# Side-chain swaps in a minibinder against a Neiella methyltransferase

The target was methylated-DNA--protein-cysteine methyltransferase from Neiella, possibly a single domain of it: MSQLHYHLFATPLGDMIAVTDALQPHSPLVRLEFEDSFRGDLSTASLAANHPVLTETENQVNEYFAATRTNFDLPLAPIGTPFQQSVWQVLRSISYGTSRSYSEQASQIGHPKAVRAVGAANGQNPIAIIIPCHRVIARNGKLTGYAGGLRRKQWLRDFEHC

The starting design was a 90-residue helical minibinder: DAEKEFELLEELFDIFEKFHENNGHISEEDREKVLELFRKMMELHGGDEKKVFKDIAYAILDYFFEEYGKEAYEALKELLAEVYEELFER

Predicted complex (target, then binder):
Amino acid sequence: MSQLHYHLFATPLGDMIAVTDALQPHSPLVRLEFEDSFRGDLSTASLAANHPVLTETENQVNEYFAATRTNFDLPLAPIGTPFQQSVWQVLRSISYGTSRSYSEQASQIGHPKAVRAVGAANGQNPIAIIIPCHRVIARNGKLTGYAGGLRRKQWLRDFEHC
Amino acid sequence: DAEKEFELLEELFDIFEKFHENNGHISEEDREKVLELFRKMMELHGGDEKKVFKDIAYAILDYFFEEYGKEAYEALKELLAEVYEELFER
Repeated sequence: MSQLHYHLFATPLGDMIAVTDALQPHSPLVRLEFEDSFRGDLSTASLAANHPVLTETENQVNEYFAATRTNFDLPLAPIGTPFQQSVWQVLRSISYGTSRSYSEQASQIGHPKAVRAVGAANGQNPIAIIIPCHRVIARNGKLTGYAGGLRRKQWLRDFEHC
Repeated sequence: DAEKEFELLEELFDIFEKFHENNGHISEEDREKVLELFRKMMELHGGDEKKVFKDIAYAILDYFFEEYGKEAYEALKELLAEVYEELFER
């Protein structure tokens, strides 16, 4: 059983939906996705626009788009398999405005041959922008999977000067 | 655990890329291996087997669409629908 709360807010790239899980300590953010490509399930979730974690998520995302924030300070608990979580954890170390290859990411998790599995896990990232899968590309510069679409991935990369 | 899941996923990717390279043809041996690998993934995750299957299938399908395009995605989606029927509707 979960106590999911959510909040929808506007960004320059479209509306986003942020979701917390009140059953976990500190009500961590478990999902942040663009509304038009949202993959979560809100059927049993409650709208809670003034929830402290959701309000702070919107504030920090607004600061990011205003170019006054490059790092996020929020409690996160992305929902996924242990493998997916290991992939997403490594993403969090990629600095604003820098890039990593899928091969480098696979090596960092100790499985240098797992490039395809890493690519799939990146595309399933439930916390867009804050877990920065837009900072990962193929070595040849090719953009691949992004939950919010490749147009948004390119925009974010240009915005950060990746 | 995470290392076993990674290994099962890479084996699935190997078979599906071979399927793609063979113009949508899969051998009986490879088809049986796909069934075995999905059963292992479902056992590893536990819980709702249909949800586990769908989550894995969508992750692989998303990767195939981005890497190989719409036609590859559609062909693999048809194969995965057959696998689903064999696992759950026999």

The target site ran from an exposed patch at Thr81, Pro82 and Phe83, past His111, along a helix carrying Arg116, Ala120 and Gln124, to a loop around Tyr146. The binder met it mainly with helices 1 and 3. All structures and binding outcomes here were predicted, and none was measured.

## L9I

Binder Leu9, in helix 1, rested against target Phe83 and Ala117. With L9I, the predicted hold on the target was tighter than in the starting design.

Ile9 kept the same partners. Binder Phe6 also reached target Val87, and binder Glu10 gained backbone hydrogen bonding with target Arg116. The branched side chain may have seated the helix better. This variant became the current lead.

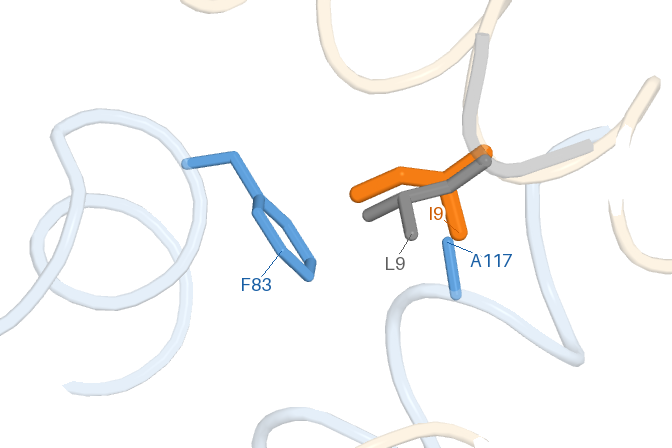
L9I beside target Phe83 and Ala117, with the old side chain gray, the new one orange and target residues blue. These views use one predicted model apiece and draw its polar contacts as dashes; the discussion ignores those that don't recur across predictions.

## E5A and F13Q

In helix 1, Glu5 lay against target Phe83 and hydrogen-bonded to its backbone and to Thr81, while Phe13 contacted target Arg116 and Ala120. When both swaps were modeled, the complex was greatly destabilized.

No reliable binding arrangement emerged. Losing either the hydrogen bonds or the aromatic ring could have been responsible.

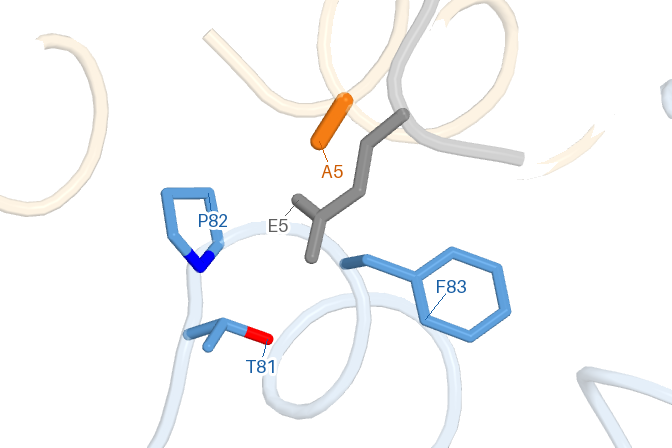
E5A with target Thr81, Pro82 and Phe83.

## E3A and F13I

This variant shortened binder Glu3, which touched target His111, and replaced the Phe13 ring lying on target Arg116 and Ala120. Its predicted engagement fell sharply.

Ala3 hardly reached His111, and Ile13 touched only Arg116. Binder Ala59 picked up Ala120, but binder Tyr63 and Glu67 lost their links to target Gly119 and Lys142, respectively. The pair alone could not show which swap mattered.

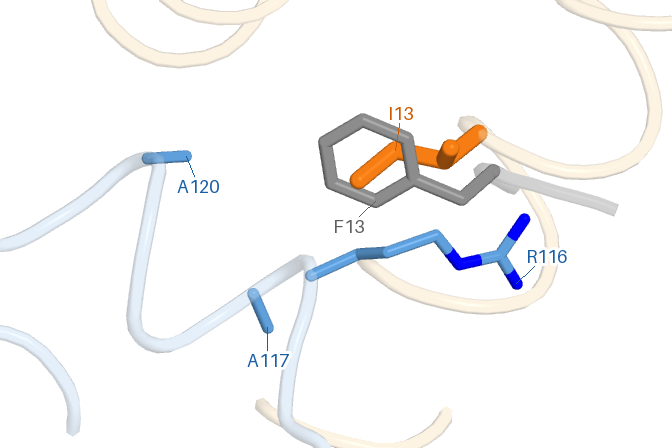
F13I with target Arg116, Ala117 and Ala120.

## F13V and D62N

Valine replaced binder Phe13 over target Arg116 and Ala120, and asparagine replaced helix 3's Asp62, which hydrogen-bonded to target Gln124. This binder was predicted to engage far less tightly than the current lead.

Its placement was uncertain. Valine was plausibly too short to stand in for the ring, though D62N may have contributed.

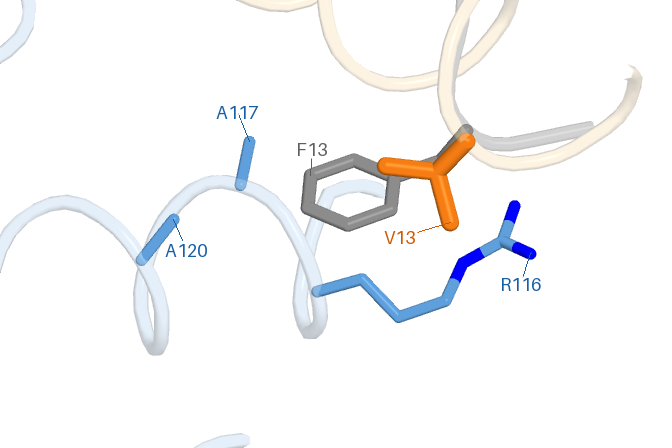
F13V with target Arg116, Ala117 and Ala120.

## F13I

Here binder Phe13, spanning target Arg116 and Ala120, was changed alone. The swap left the predicted hold much looser.

Ile13 again missed Ala120, which binder Ala59 now touched, and binder Tyr63 lost target Gly119. Hydrophobicity was apparently insufficient. A flat ring can lie along an arginine and still cover an alanine a helical turn away, which isoleucine seemed unable to do.

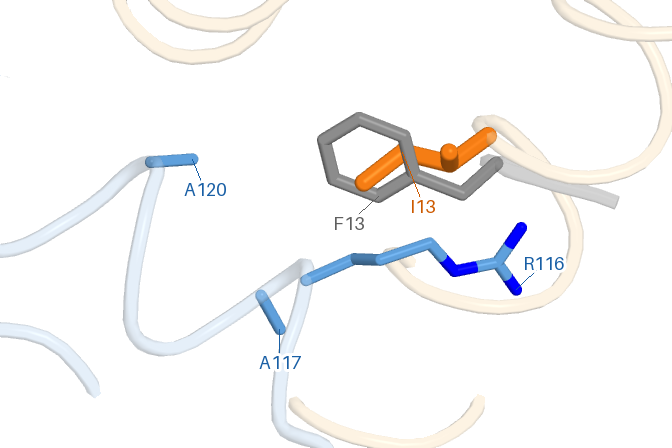
F13I with target Arg116, Ala117 and Ala120.

## D14W and Y58S

Binder Asp14, in helix 1, formed a salt bridge with target Arg116, and Tyr58, in helix 3, grazed target Gln124. Modeling the two swaps destabilized the complex substantially.

Trp14 found no consistent partner, Ser58 remained marginal, and binder Glu10 lost a backbone hydrogen bond to Arg116. Removing a negative charge beside the arginine was the likelier cause, though it was not isolated.

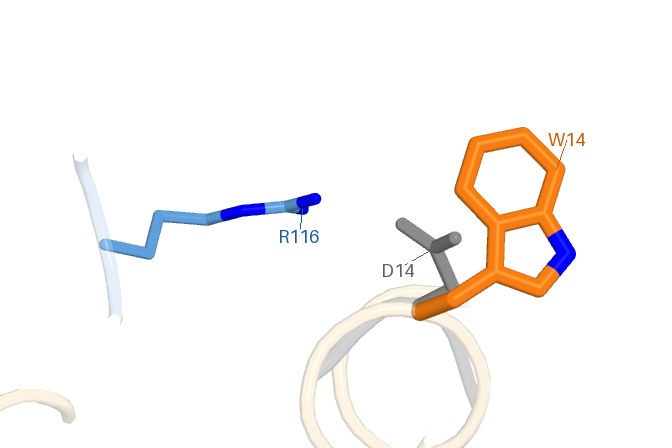
D14W with target Arg116.

## E3A

Binder Glu3, which leaned on target His111, was now shortened alone. Predicted engagement remained about steady.

Ala3 only brushed His111, and binder Tyr63 lost target Ala120. The Glu3 side chain thus looked dispensable, pointing to F13I as the cause of the earlier pair's decline. The swap was not kept.

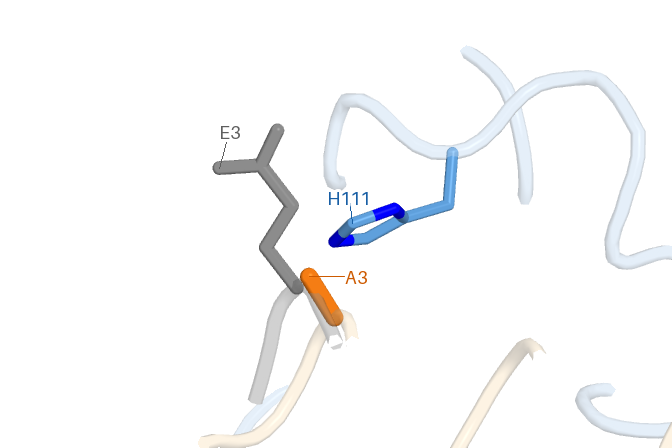
E3A with target His111.

## E66S and K70Q

Binder Glu66, in helix 3, skimmed target Gly145 and Leu150, while Lys70, in helix 4, had no regular partner. The variant was expected to engage about as tightly as the current lead.

Ser66 touched target Thr144, Gln70 stayed free, and binder Ala59 gained target Ala120. These peripheral positions seemed to contribute little, and neither swap was retained.

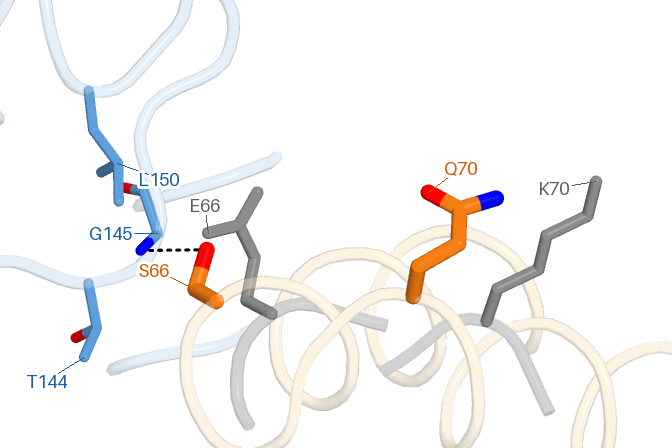
E66S and K70Q with target Thr144, Gly145 and Leu150.

## F13Y

This swap added a hydroxyl to binder Phe13, the ring against target Arg116 and Ala120. It left the predicted hold far looser.

The binder had no dependable position on the target. The hydroxyl may have been crowded or buried without a partner, but no contacts were available to confirm this.

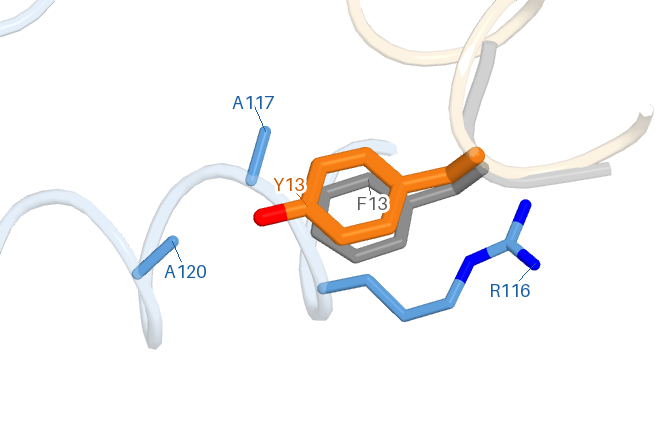
F13Y with target Arg116, Ala117 and Ala120.

## F13G

Glycine removed the binder's Phe13 side chain from target Arg116 and Ala120 altogether. The modeled complex was strongly destabilized.

Again the placement was unresolved. Glycine offered no packing surface and may also have weakened helix 1.

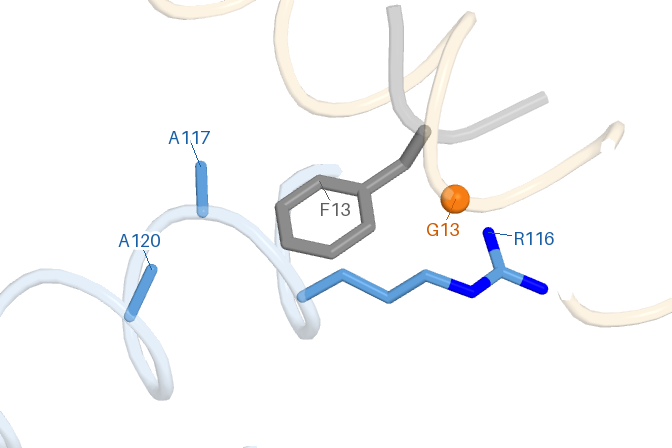
F13G with target Arg116, Ala117 and Ala120.

## E5V and H45E

Binder Glu5 touched target Phe83 and hydrogen-bonded to its backbone and to Thr81. His45, in helix 2, sat against target Thr81 and Pro82. Predicted engagement intensified greatly with these swaps.

Glu45 took over both hydrogen-bonding roles and contacted Thr81, Pro82 and Phe83, while Val5 lay against Phe83. Binder Phe6, Glu10 and Val52 gained target Val118, the Val115 backbone and Thr81, respectively, although some packing by binder Ala2, Glu10 and Tyr63 disappeared.

The swaps appeared complementary, with helix 2 supplying the carboxylate and position 5 a nonpolar neighbor for Phe83. Neither was tested alone, and both entered the current lead.

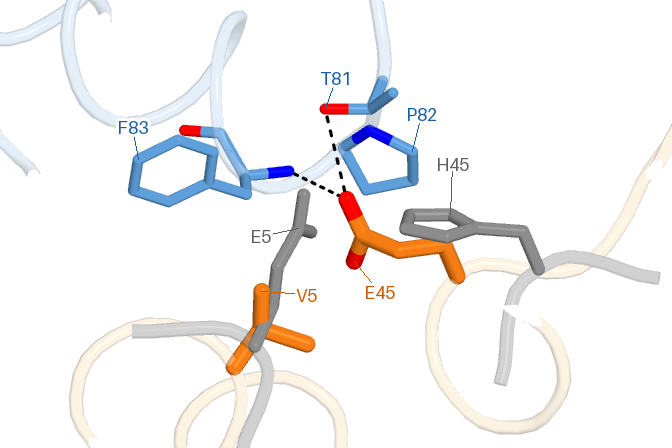
H45E and E5V with target Thr81, Pro82 and Phe83.

## A2L and F13I

Binder Ala2 now had no lasting target contact, while Phe13 still covered target Arg116 and Ala120. The binder bearing both swaps was predicted to engage much less tightly than the current lead.

Leu2 reached target Pro82 and Phe83, and binder Glu10 regained packing on Ala117. However, Ile13 missed Ala120, and binder Glu17 and Glu45 lost packing on Arg116 and Phe83, respectively. The added contacts apparently could not offset the missing ring.

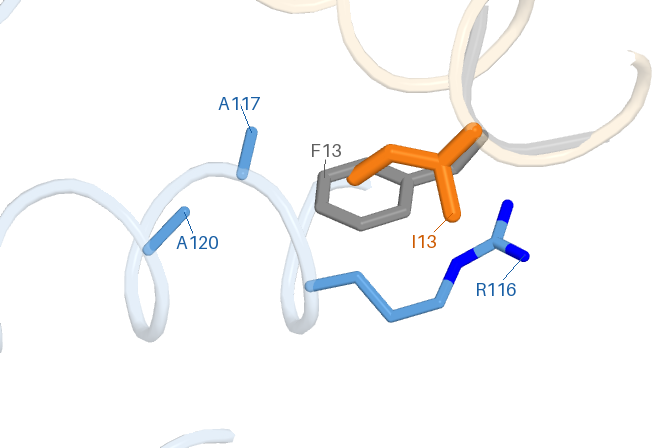
F13I with target Arg116, Ala117 and Ala120.

## Y58N and D62F

In helix 3, Tyr58 lightly touched target Gln124 and Asp62 hydrogen-bonded to it. The swaps left the predicted hold tighter.

Asn58 remained marginal, but Phe62 settled against target Gly123, Gly145, Tyr146 and Ala147, and binder Ala2 regained Pro82. Glycines and alanines leave room for a ring to approach the backbone, so this packing probably outweighed the lost hydrogen bond, though D62F was not isolated. Both swaps joined the current lead.

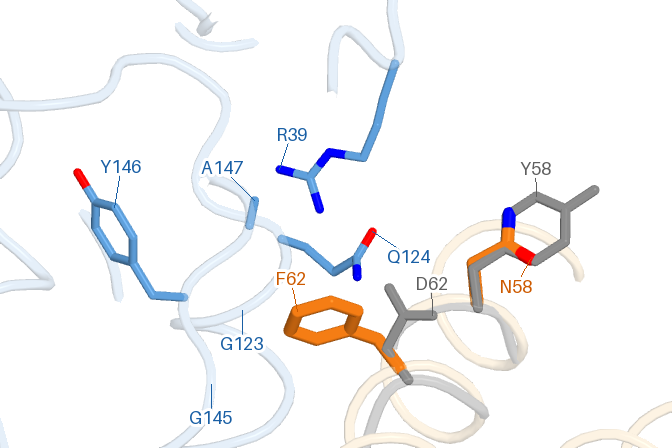
D62F and Y58N with target Arg39, Gly123, Gln124, Gly145, Tyr146 and Ala147.

## E3A and F13I with Phe62 present

Binder Glu3 now touched target His111 and shared a backbone hydrogen bond with it, and Phe13 lay on target Arg116 and Ala120. In the model, the swaps destabilized the complex.

Ala3 scarcely met His111, Ile13 reached only Arg116, and binder Glu17 lost packing there. Binder Asn58 gained a backbone hydrogen bond with target Gln124. The penalty was smaller than before, perhaps because the rest of the interface had improved.

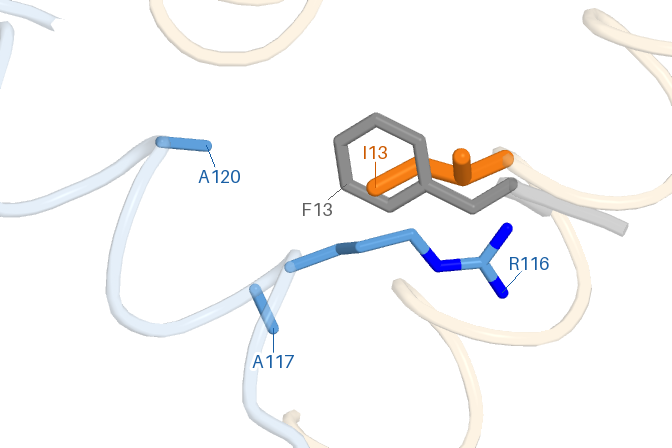
F13I with target Arg116, Ala117 and Ala120.

## F13Q and D55L

Glutamine replaced binder Phe13 at target Arg116 and Ala120, and leucine replaced helix 3's Asp55, which touched target Thr81. Predicted engagement faded steeply.

Leu55 contacted target Gly80 and Thr81 and made a backbone hydrogen bond with Gln84, but Gln13 lost Ala120. Earlier variants implicated the missing ring, leaving the effect of D55L unknown.

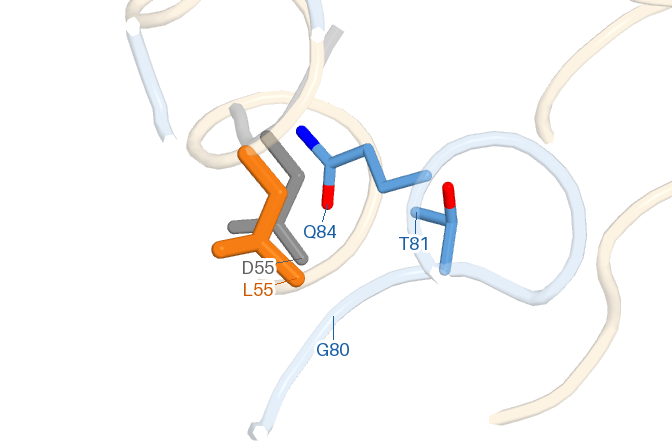
D55L with target Gly80, Thr81 and Gln84.

## D14A and E45N

Binder Asp14 paired with target Arg116, while Glu45 touched target Pro82 and Phe83 and hydrogen-bonded to Thr81 and the Phe83 backbone. This variant was predicted to engage far less tightly than the current lead.

Ala14 lost the salt bridge, and Asn45 retained only Pro82. Binder Glu10 lost a backbone hydrogen bond to Arg116, and binder Asp55 left Thr81. Either missing carboxylate could have explained the decline.

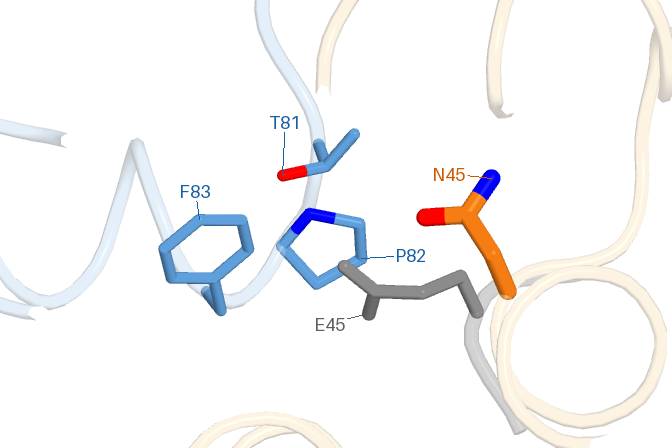
E45N with target Thr81, Pro82 and Phe83.

## The final design

The best design carried E5V, L9I, H45E, Y58N and D62F. It was predicted to bind far better than the start, with a confidently modeled interface: DAEKVFELIEELFDIFEKFHENNGHISEEDREKVLELFRKMMELEGGDEKKVFKDIANAILFYFFEEYGKEAYEALKELLAEVYEELFER

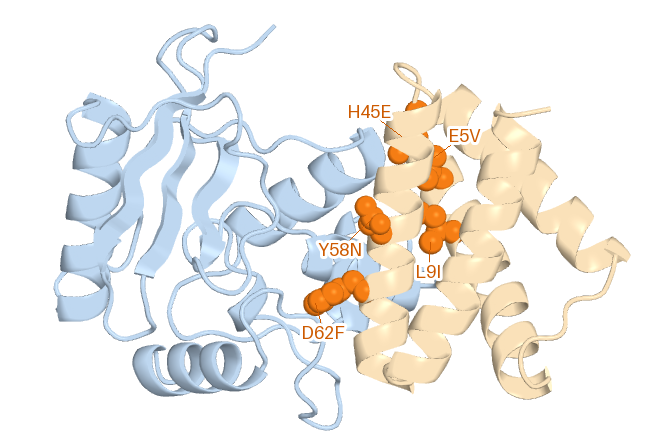
The final complex, with the target pale blue, the binder pale orange and side chains changed from the start as orange spheres.

## What this target wants from a binder

The predictions most clearly favored phenylalanine at binder position 13, across target Arg116 and Ala120. Every variant replacing it fared worse, even with tyrosine. Acidic binder residues at 10, 14 and 17 surrounded Arg116, and both variants lacking Asp14 declined, though each carried another swap.

Around target Phe83, the models favored nonpolar Val5, Phe6 and Ile9, with binder Glu45 reaching Thr81 and the Phe83 backbone. They also favored Phe62 against the target's Gly145 to Ala147 loop. Support for Val5, Glu45 and Phe62 came from paired swaps, and Phe6 was never varied.

Binder positions 3, 66 and 70 looked tolerant. The changes to avoid, by these predictions, were replacing Phe13, removing negative charge beside target Arg116 and, less certainly, trading Glu45 for a shorter neutral residue.